# Reading a nanobody interface, one mutation at a time

The starting design is a 115-residue nanobody with no reliably predicted position on its target, the hemin binding protein Hbp from Legionella. Nothing here is measured: all structures and binding outcomes are computed.

Target sequence: MTLKSLSIAFVSALVISGSSFAFNSPSSCPDANLIKSTKMALAQTLLRDMYLTYNLSKYGTQNSWLFTMGPIPAESAEKAVAEGNKRLVNLSGNPVPQQDEEEIWVCVYNMRDDHTLAVAFQSDSMLSPLKVKQLLNTRH

Starting nanobody: QLQLVESGGGLVQAGGSMRLSCAASRNIYWYSAGWHRQAPGKQRELVAKIGRSKINYADSVKGRFTISRDNTKNTVYLQMNSLKVEDTAVYYCAARQYYESEEYWGQGTQVTVSS

Structure prediction before any mutation:
Amino acid sequence: MTLKSLSIAFVSALVISGSSFAFNSPSSCPDANLIKSTKMALAQTLLRDMYLTYNLSKYGTQNSWLFTMGPIPAESAEKAVAEGNKRLVNLSGNPVPQQDEEEIWVCVYNMRDDHTLAVAFQSDSMLSPLKVKQLLNTRH
Amino acid sequence: QLQLVESGGGLVQAGGSMRLSCAASRNIYWYSAGWHRQAPGKQRELVAKIGRSKINYADSVKGRFTISRDNTKNTVYLQMNSLKVEDTAVYYCAARQYYESEEYWGQGTQVTVSS
């Protein structure tokens, strides 16, 4: 398995400064084994017949995390969750928290399926299905 | 593996317009994408990049070029207006999956701007 490296510009430029408008830097990412045992709970439509599966948990950390996995081709949200949980057995990785270009803290996990992105987003605020879609689909 | 194929290049008069397209072999929902160009004897340079929430342009093309994408068609576009002879180059489409380092490139399309 070839590990893909993250953009050095995002990682090396990460400055953890206190701001009342931003989430605090999390100390650790969710444990992959806890993610797998908790499973995916819900799915949000991304495109026609294409879903993002997700769940919300602390996963043994001090922060709430929105763990997401997709895209999952499926006829329905229920079938997307079932397919997501089948793929979830292949989740691996022990990432460290990093900020993405939206200044959101994320943890990026490995999947054996190169087409599936598995990312936990720090979520210390109320999250709805609409907010989940906005976090992951930022077409302007 | 993602494959990218550019189209839409050719010959155009200075001051004219041209639209480049980049067709991807699969959905690009989780990819940032961009256009680069390489003029004869010069290094390849970024022209425009479209990410999850941000669009960036090289200073030399701001206000003249517009990048866009259509995820339902797996296509990235570069609209080029007010073309200058200096815009003559091979234009390459590139894409990278979010949070990954691997970058995929097309084979390029020639744009020639005549005076």
């Amino acid at each position: 398995m070839t590990l893909k490296s993250l953009s050095i510009a995002f990682v090396s430029a990460l400055v953890i400064s206190g701001s009342s408008f931003a989430f605090n830097s999390p100390s650790s990412c969710p444990d992959a084994n806890l993610i797998k045992s908790t499973k995916m709970a819900l799915a949000q439509t991304l495109l026609r017949d294409m879903y993002l599966t997700y769940n919300l948990s602390k996963y043994g950390t001090q922060n709430s995390w929105l763990f997401t996995m997709g895209p999952i081709p499926a006829e329905s949200a229920e079938k997307a969750v079932a397919e997501g949980n089948k793929r979830l057995v292949n989740l691996s990785g022990n990432p460290v928290p990093q900020q993405d270009e939206e200044e959101i803290w994320v943890c990026v996990y490995n999947m054996r399926d190169d087409h599936t992105l598995a990312v936990a987003f720090q979520s210390d605020s109320m999250l709805s299905p609409l907010k989940v879609k906005q976090l992951l689909n930022t077409r302007h | 593996q993602l494959q990218l194929v550019e189209s839409g290049g050719g010959l155009v008069q200075a001051g004219g317009s041209m639209r480049l397209s980049c067709a991807a072999s699969r959905n690009i929902y989780w990819y940032s994408a961009g256009w680069h160009r390489q003029a004869p004897g010069k290094q390849r340079e970024l022209v425009a990049k479209i990410g999850r929430s941000k669009i960036n342009y090289a200073d030399s093309v701001k206000g003249r070029f517009t990048i866009s994408r259509d995820n339902t068609k797996n296509t990235v576009y570069l609209q080029m207006n007010s073309l200058k002879v200096e815009d003559t180059a091979v234009y390459y489409c590139a894409a990278r999956q979010y949070y990954e380092s691997e970058e995929y490139w097309g084979q390029g399309t020639q744009v020639t701007v005549s005076s």

Residues are numbered sequentially along each chain, not by an antibody scheme. Each trial makes one mutation in the current lead, the best nanobody so far.

## 1. Y98L

Problem: Binder Y98 sits in CDR3, its contacts unknown because the starting pose is uncertain. Is the Y98L variant predicted to bind more strongly or more weakly than the start?

Solution: Far more strongly, by prediction, and it becomes the current lead. A definite pose emerges, although L98 only grazes target L117. That contact hardly explains the gain; perhaps the bulkier tyrosine obstructs docking.

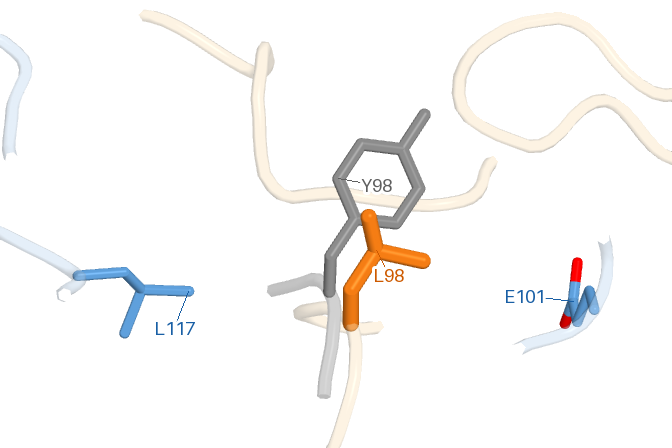
Y98L, with the old side chain in gray, the new one in orange, and target E101 and L117 in blue. Only one of the repeated predictions is pictured each time, with dashes for its possible hydrogen bonds; a bond that most other predictions lack is treated as absent in the text.

## 2. K54F

Problem: In CDR2, binder K54 hydrogen-bonds to the backbone of target E101. It also rests against target E102 and bonds to it through its own backbone. What is the expected outcome of K54F?

Solution: Probably diminished binding, so K54 stays. The pose shifts, F54 lies against target H140, and binder Y29 loses target L52 and L136. Phenylalanine likely suits the acidic loop less well than lysine does.

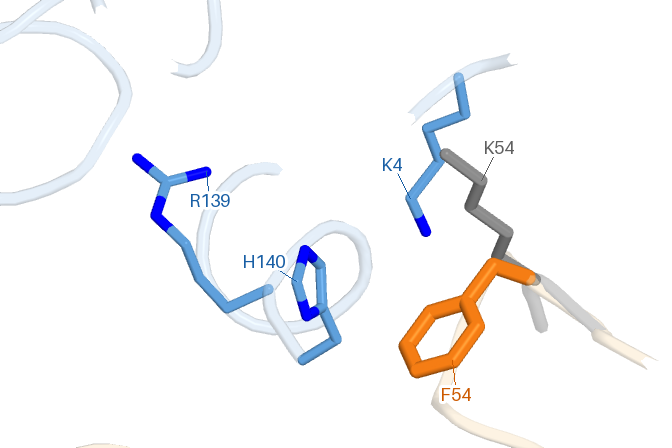
K54F near target K4, R139 and H140, with the old binder laid onto the new pose.

## 3. R52L

Problem: Binder R52, in CDR2, forms salt bridges with target D100 and E102 and leans on F121. It hydrogen-bonds to the backbone of target L135, and through its own backbone to E102. Which prediction fits R52L: beneficial, detrimental or neutral?

Solution: Strongly detrimental, and R52 stays. The variant cannot be placed reliably, plausibly because leucine has no charge to pair with the acidic residues.

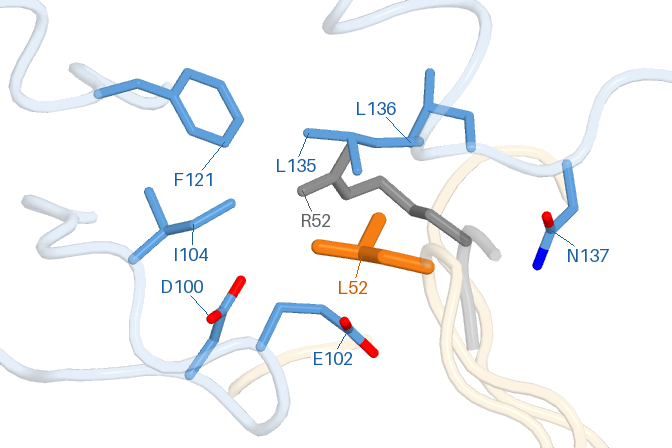
R52L with target residues including D100, E102, F121 and L135.

## 4. Y99L

Problem: Binder Y99, in CDR3, lies against target D100, V106, V108 and V119. A supervisor asks you to check Y99L: is it predicted to bind better than the current lead?

Solution: No, it is a far poorer binder in the prediction and is dropped. No dependable pose remains. Leucine probably cannot cover this largely valine strand surface as a broad ring does.

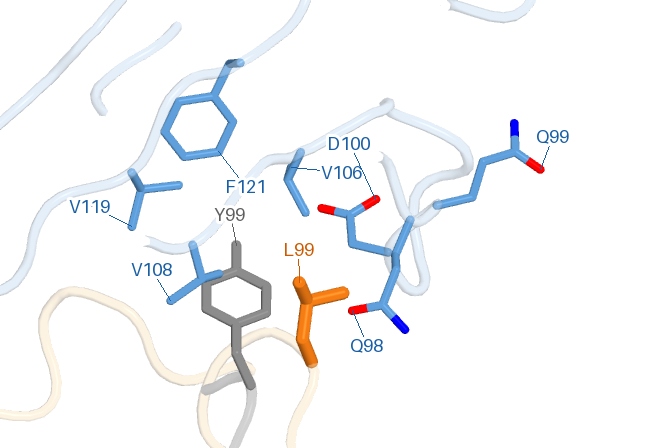
Y99L with target residues including D100, V106, V108 and V119.

## 5. S32H

Problem: Binder S32, in CDR1, only brushes target E101. Would you expect ordering S32H to give you a better binder?

Solution: No, a worse one is predicted, so S32 stays. H32 also just brushes E101. Binder W30 gains target L52 and G70, while binder Y29 trades target L52 and L136 for L47. The larger side chain may displace its loop neighbors while adding little itself.

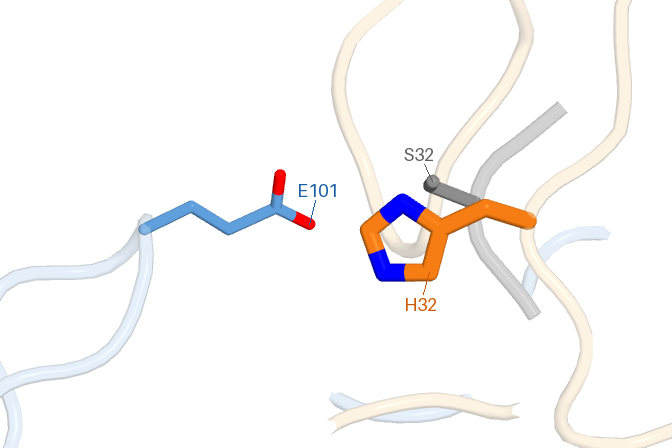
S32H beside target E101.

## 6. N27L

Problem: Binder N27, in CDR1, makes glancing contact with target L46, L47 and P71. Is N27L predicted to be stronger or weaker than the current lead?

Solution: Predicted binding is far weaker, and N27 stays. The pose becomes uncertain. Leucine looks suited to these hydrophobic neighbors, so the contacts do not explain the loss.

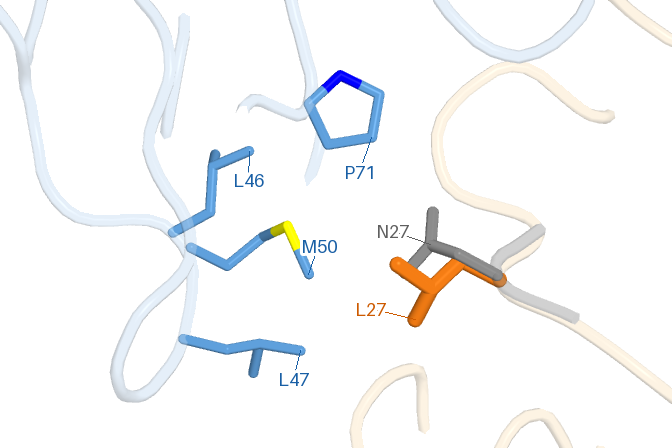
N27L with target L46, L47, M50 and P71.

## 7. N27V

Problem: N27V puts a short, branched side chain in place of the same asparagine, at the fringe of target L46, L47 and P71. What binding outcome is expected?

Solution: Probably diminished binding, so the current lead stands. V27 skims target L47 and M50. Binder W30 gains target L52 but loses V119 and its bond to G70, and binder Y29 stops packing against target L136. The cost may come from rearranging CDR1.

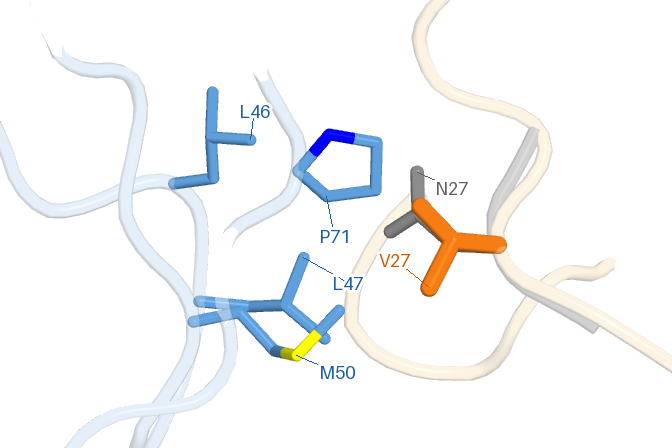
N27V with target L46, L47, M50 and P71.

## 8. Y29V

Problem: Binder Y29, in CDR1, nestles against target L46, L52 and L136 and hydrogen-bonds to the L136 backbone. Is Y29V predicted to be beneficial, detrimental or neutral?

Solution: Detrimental, and Y29 stays. V29 meets target L46, L47 and L136. Binder W30 and R52 both leave target F121 and gain L136, and R52 loses its salt bridge to target E102. Valine keeps hydrophobic contact but may be too short to support the same arrangement.

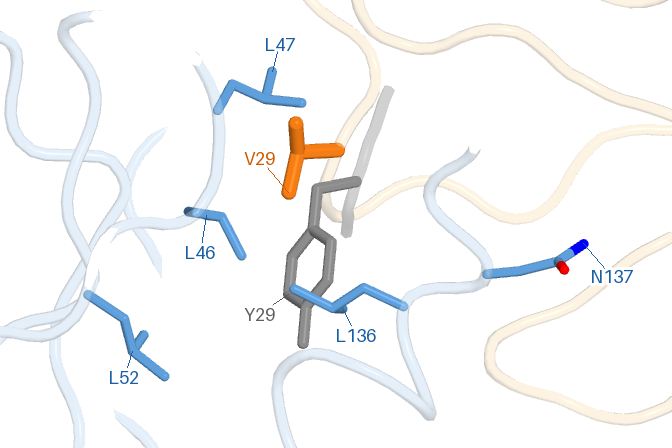
Y29V with target L46, L47, L52, L136 and N137.

## 9. W30I

Problem: Binder W30, in CDR1, covers target T68, L117, V119 and F121 and hydrogen-bonds to the G70 backbone. A colleague wants a second opinion: is W30I expected to bind better than the current lead?

Solution: No, far poorer binding is expected, and the mutation is dropped. The variant finds no trustworthy pose. Isoleucine probably lacks the flat area this strand surface needs.

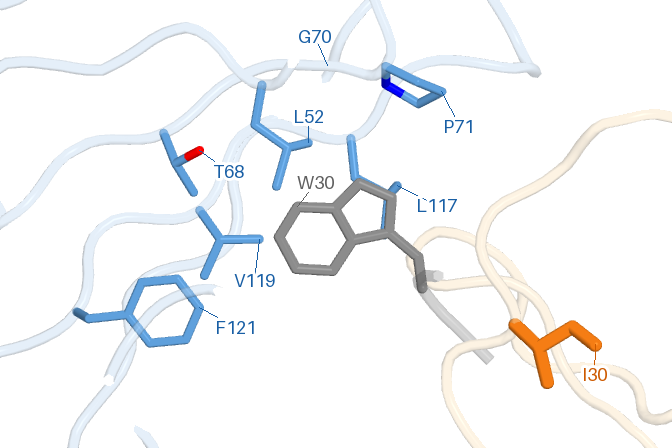
W30I laid onto the earlier design's pose, with target residues including T68, G70, L117, V119 and F121.

## 10. S53D

Problem: Binder S53, in CDR2, hydrogen-bonds to target E102 through both side chain and backbone. Would ordering S53D get you a better predicted binder?

Solution: No, a worse one by prediction, so S53 stays. The nanobody shifts, rearranging its CDR1 contacts and leaving D53 in faint contact with target N137 and T138. Repulsion between aspartate and target E102 is a likely cause.

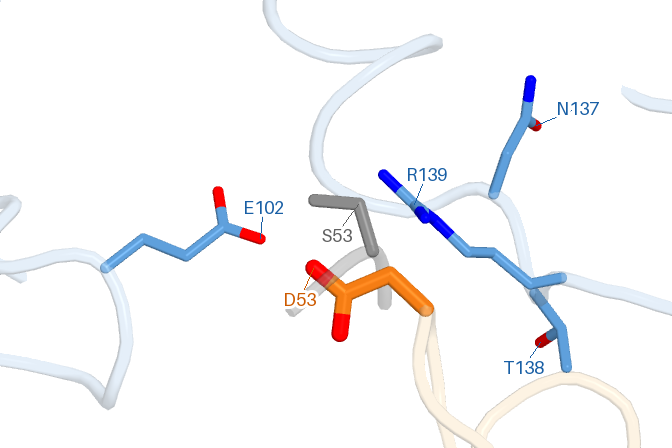
S53D with target E102, N137, T138 and R139.

## 11. Y29S

Problem: Y29S keeps a hydroxyl but removes the binder ring that touches target L46, L52 and L136. Is modelled binding stronger or weaker than the current lead's?

Solution: Modelled binding is far weaker, and Y29 stays. No clear pose survives. Together with valine's milder loss, this suggests that the target's leucines need hydrophobic bulk opposite them.

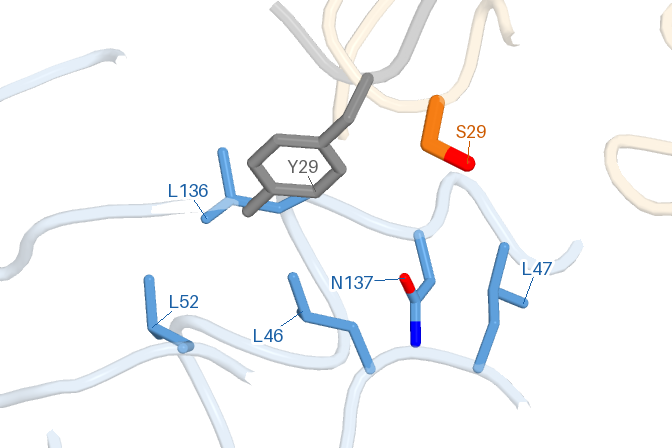
Y29S with target L46, L47, L52, L136 and N137.

## 12. N27W

Problem: N27W introduces a large aromatic where the binder's asparagine lightly touches target L46, L47 and P71. What is the expected effect?

Solution: Probably much diminished binding, so N27 stays. The variant's placement is unreliable. Leucine and tryptophan both fare worse than the smaller valine, which may reflect limited room or a loop shape that favors asparagine.

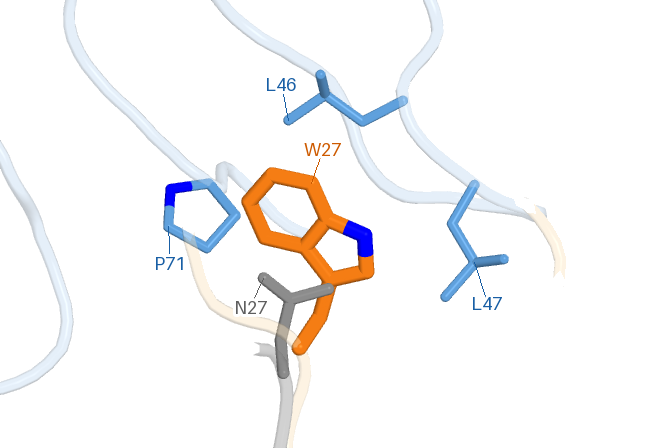
N27W with target L46, L47 and P71.

## 13. R52K

Problem: R52K keeps the positive charge with which binder R52 pairs with target D100 and E102. Choose its predicted label: beneficial, detrimental or neutral?

Solution: Detrimental, and R52 stays. In a shifted pose, K52 bridges only to target D100 and rests on L135 and L136. Binder W30 trades target V119 and F121 for L52, G70 and L136. Lysine costs less than leucine, so charge seems to help, while arginine's reach and hydrogen bonding probably add more.

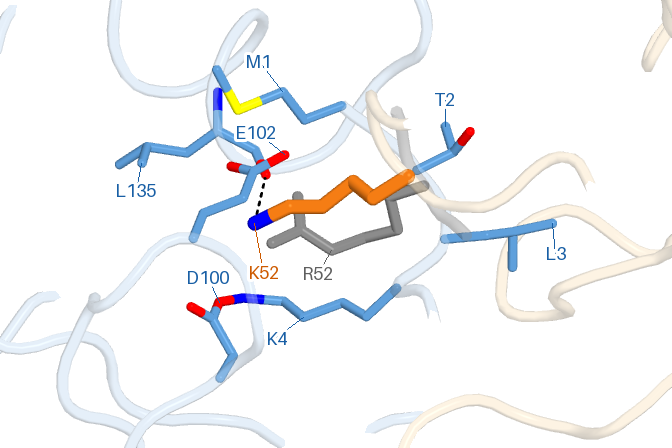
R52K with target residues including D100, E102 and L135.

## 14. Q97I

Problem: Binder Q97, in CDR3, sits against target L117. Suppose you are asked to review Q97I: is it a better predicted binder than the current lead?

Solution: No, it is predicted to be far poorer, and Q97 stays. No credible pose is found. The contact with leucine does not explain this; isoleucine's branching near the backbone might distort the loop.

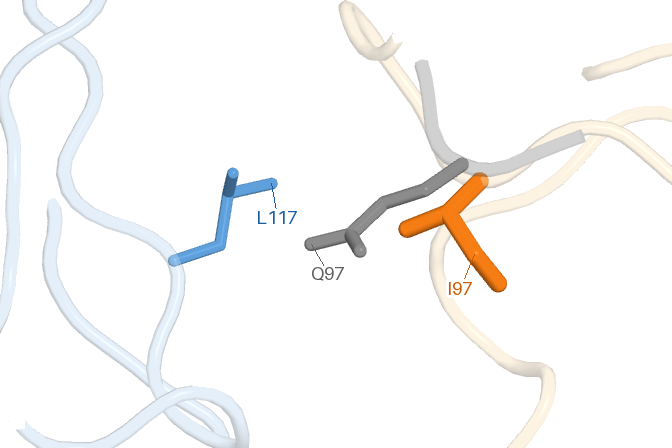
Q97I beside target L117.

## 15. W30F

Problem: W30F shrinks the binder ring lying on target T68, L117, V119 and F121, at a position that also bonds to the target's G70 backbone. Would you expect a better binder from ordering it?

Solution: Yes, a better one is predicted, and W30F joins Y98L in the current lead. The pose shifts, and F30 settles among target L46, L52, G70, P71, L117 and L136. Binder N27 now packs against target M50, binder Y31 hydrogen-bonds to target H115, and binder Y29 exchanges target L52 and L136 for L47. Given the isoleucine result, an aromatic ring appears important, with the smaller ring fitting this hydrophobic patch better.

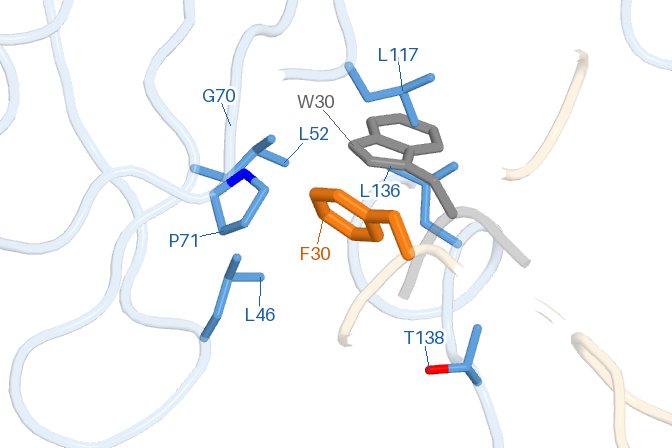
W30F with target residues including L46, L52, G70, P71, L117 and L136.

## 16. E100R

Problem: Binder E100, in CDR3, scarcely reaches target V108. Is the charge reversal E100R predicted to bind more strongly or more weakly than the current lead?

Solution: More strongly, by prediction, and the mutation is kept. R100 hydrogen-bonds to target N110 and the backbone of Y109. Arginine's length and hydrogen-bond donors likely let it engage partners that glutamate cannot.

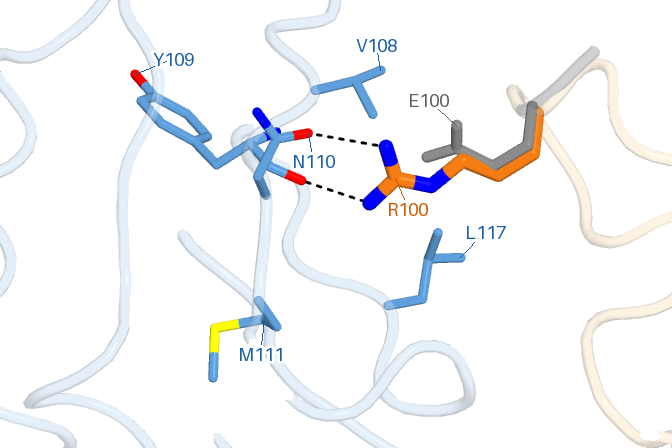
E100R with target V108, Y109, N110, M111 and L117.

## What this target wants from a binder

The best design overall carries Y98L, W30F and E100R. It is predicted to bind far better than the start, with a confidently modelled interface.

Final nanobody: QLQLVESGGGLVQAGGSMRLSCAASRNIYFYSAGWHRQAPGKQRELVAKIGRSKINYADSVKGRFTISRDNTKNTVYLQMNSLKVEDTAVYYCAARQLYRSEEYWGQGTQVTVSS

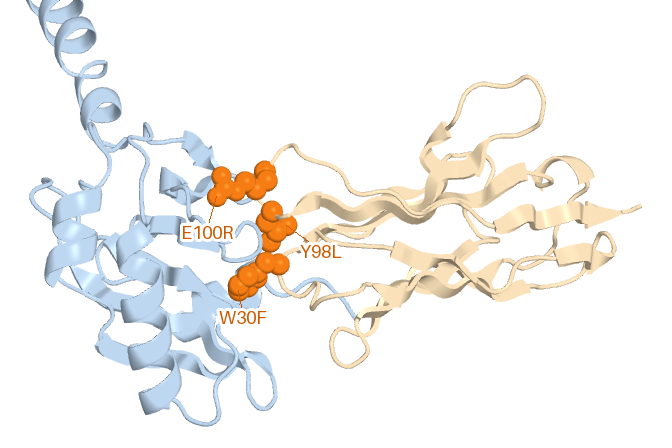
The whole final complex, with the target pale blue, the binder pale orange, and side chains that differ from the start as orange spheres.

The predictions favor aromatic rings on the target's hydrophobic surfaces. Binder Y29 and F30 cover the leucine-rich patch around target L46, with phenylalanine preferred to tryptophan at 30, while binder Y99 covers target V108, L117 and V119. At binder position 98, leucine is preferred to tyrosine and ends up against target L136.

Around this core, the predictions favor polar side chains matched to their partners. Binder R52 pairs with target D100, binder S53 with target E102, binder Q97 with the target H115 backbone, and binder R100 with target Y109 and N110. Binder R26 and Y31 also meet target H115, and binder I50, I55 and R69 meet target R139, though no trial tests them.

In the binder, the predictions argue against losing the ring at 29, 30 or 99, replacing R52 even with lysine, or placing aspartate at 53 beside the target's acidic loop. They also disfavor histidine at 32 and the hydrophobic replacements tried at 27, 54 and 97, so a hydrophobic neighbor on the target is not reason enough to give up a polar side chain.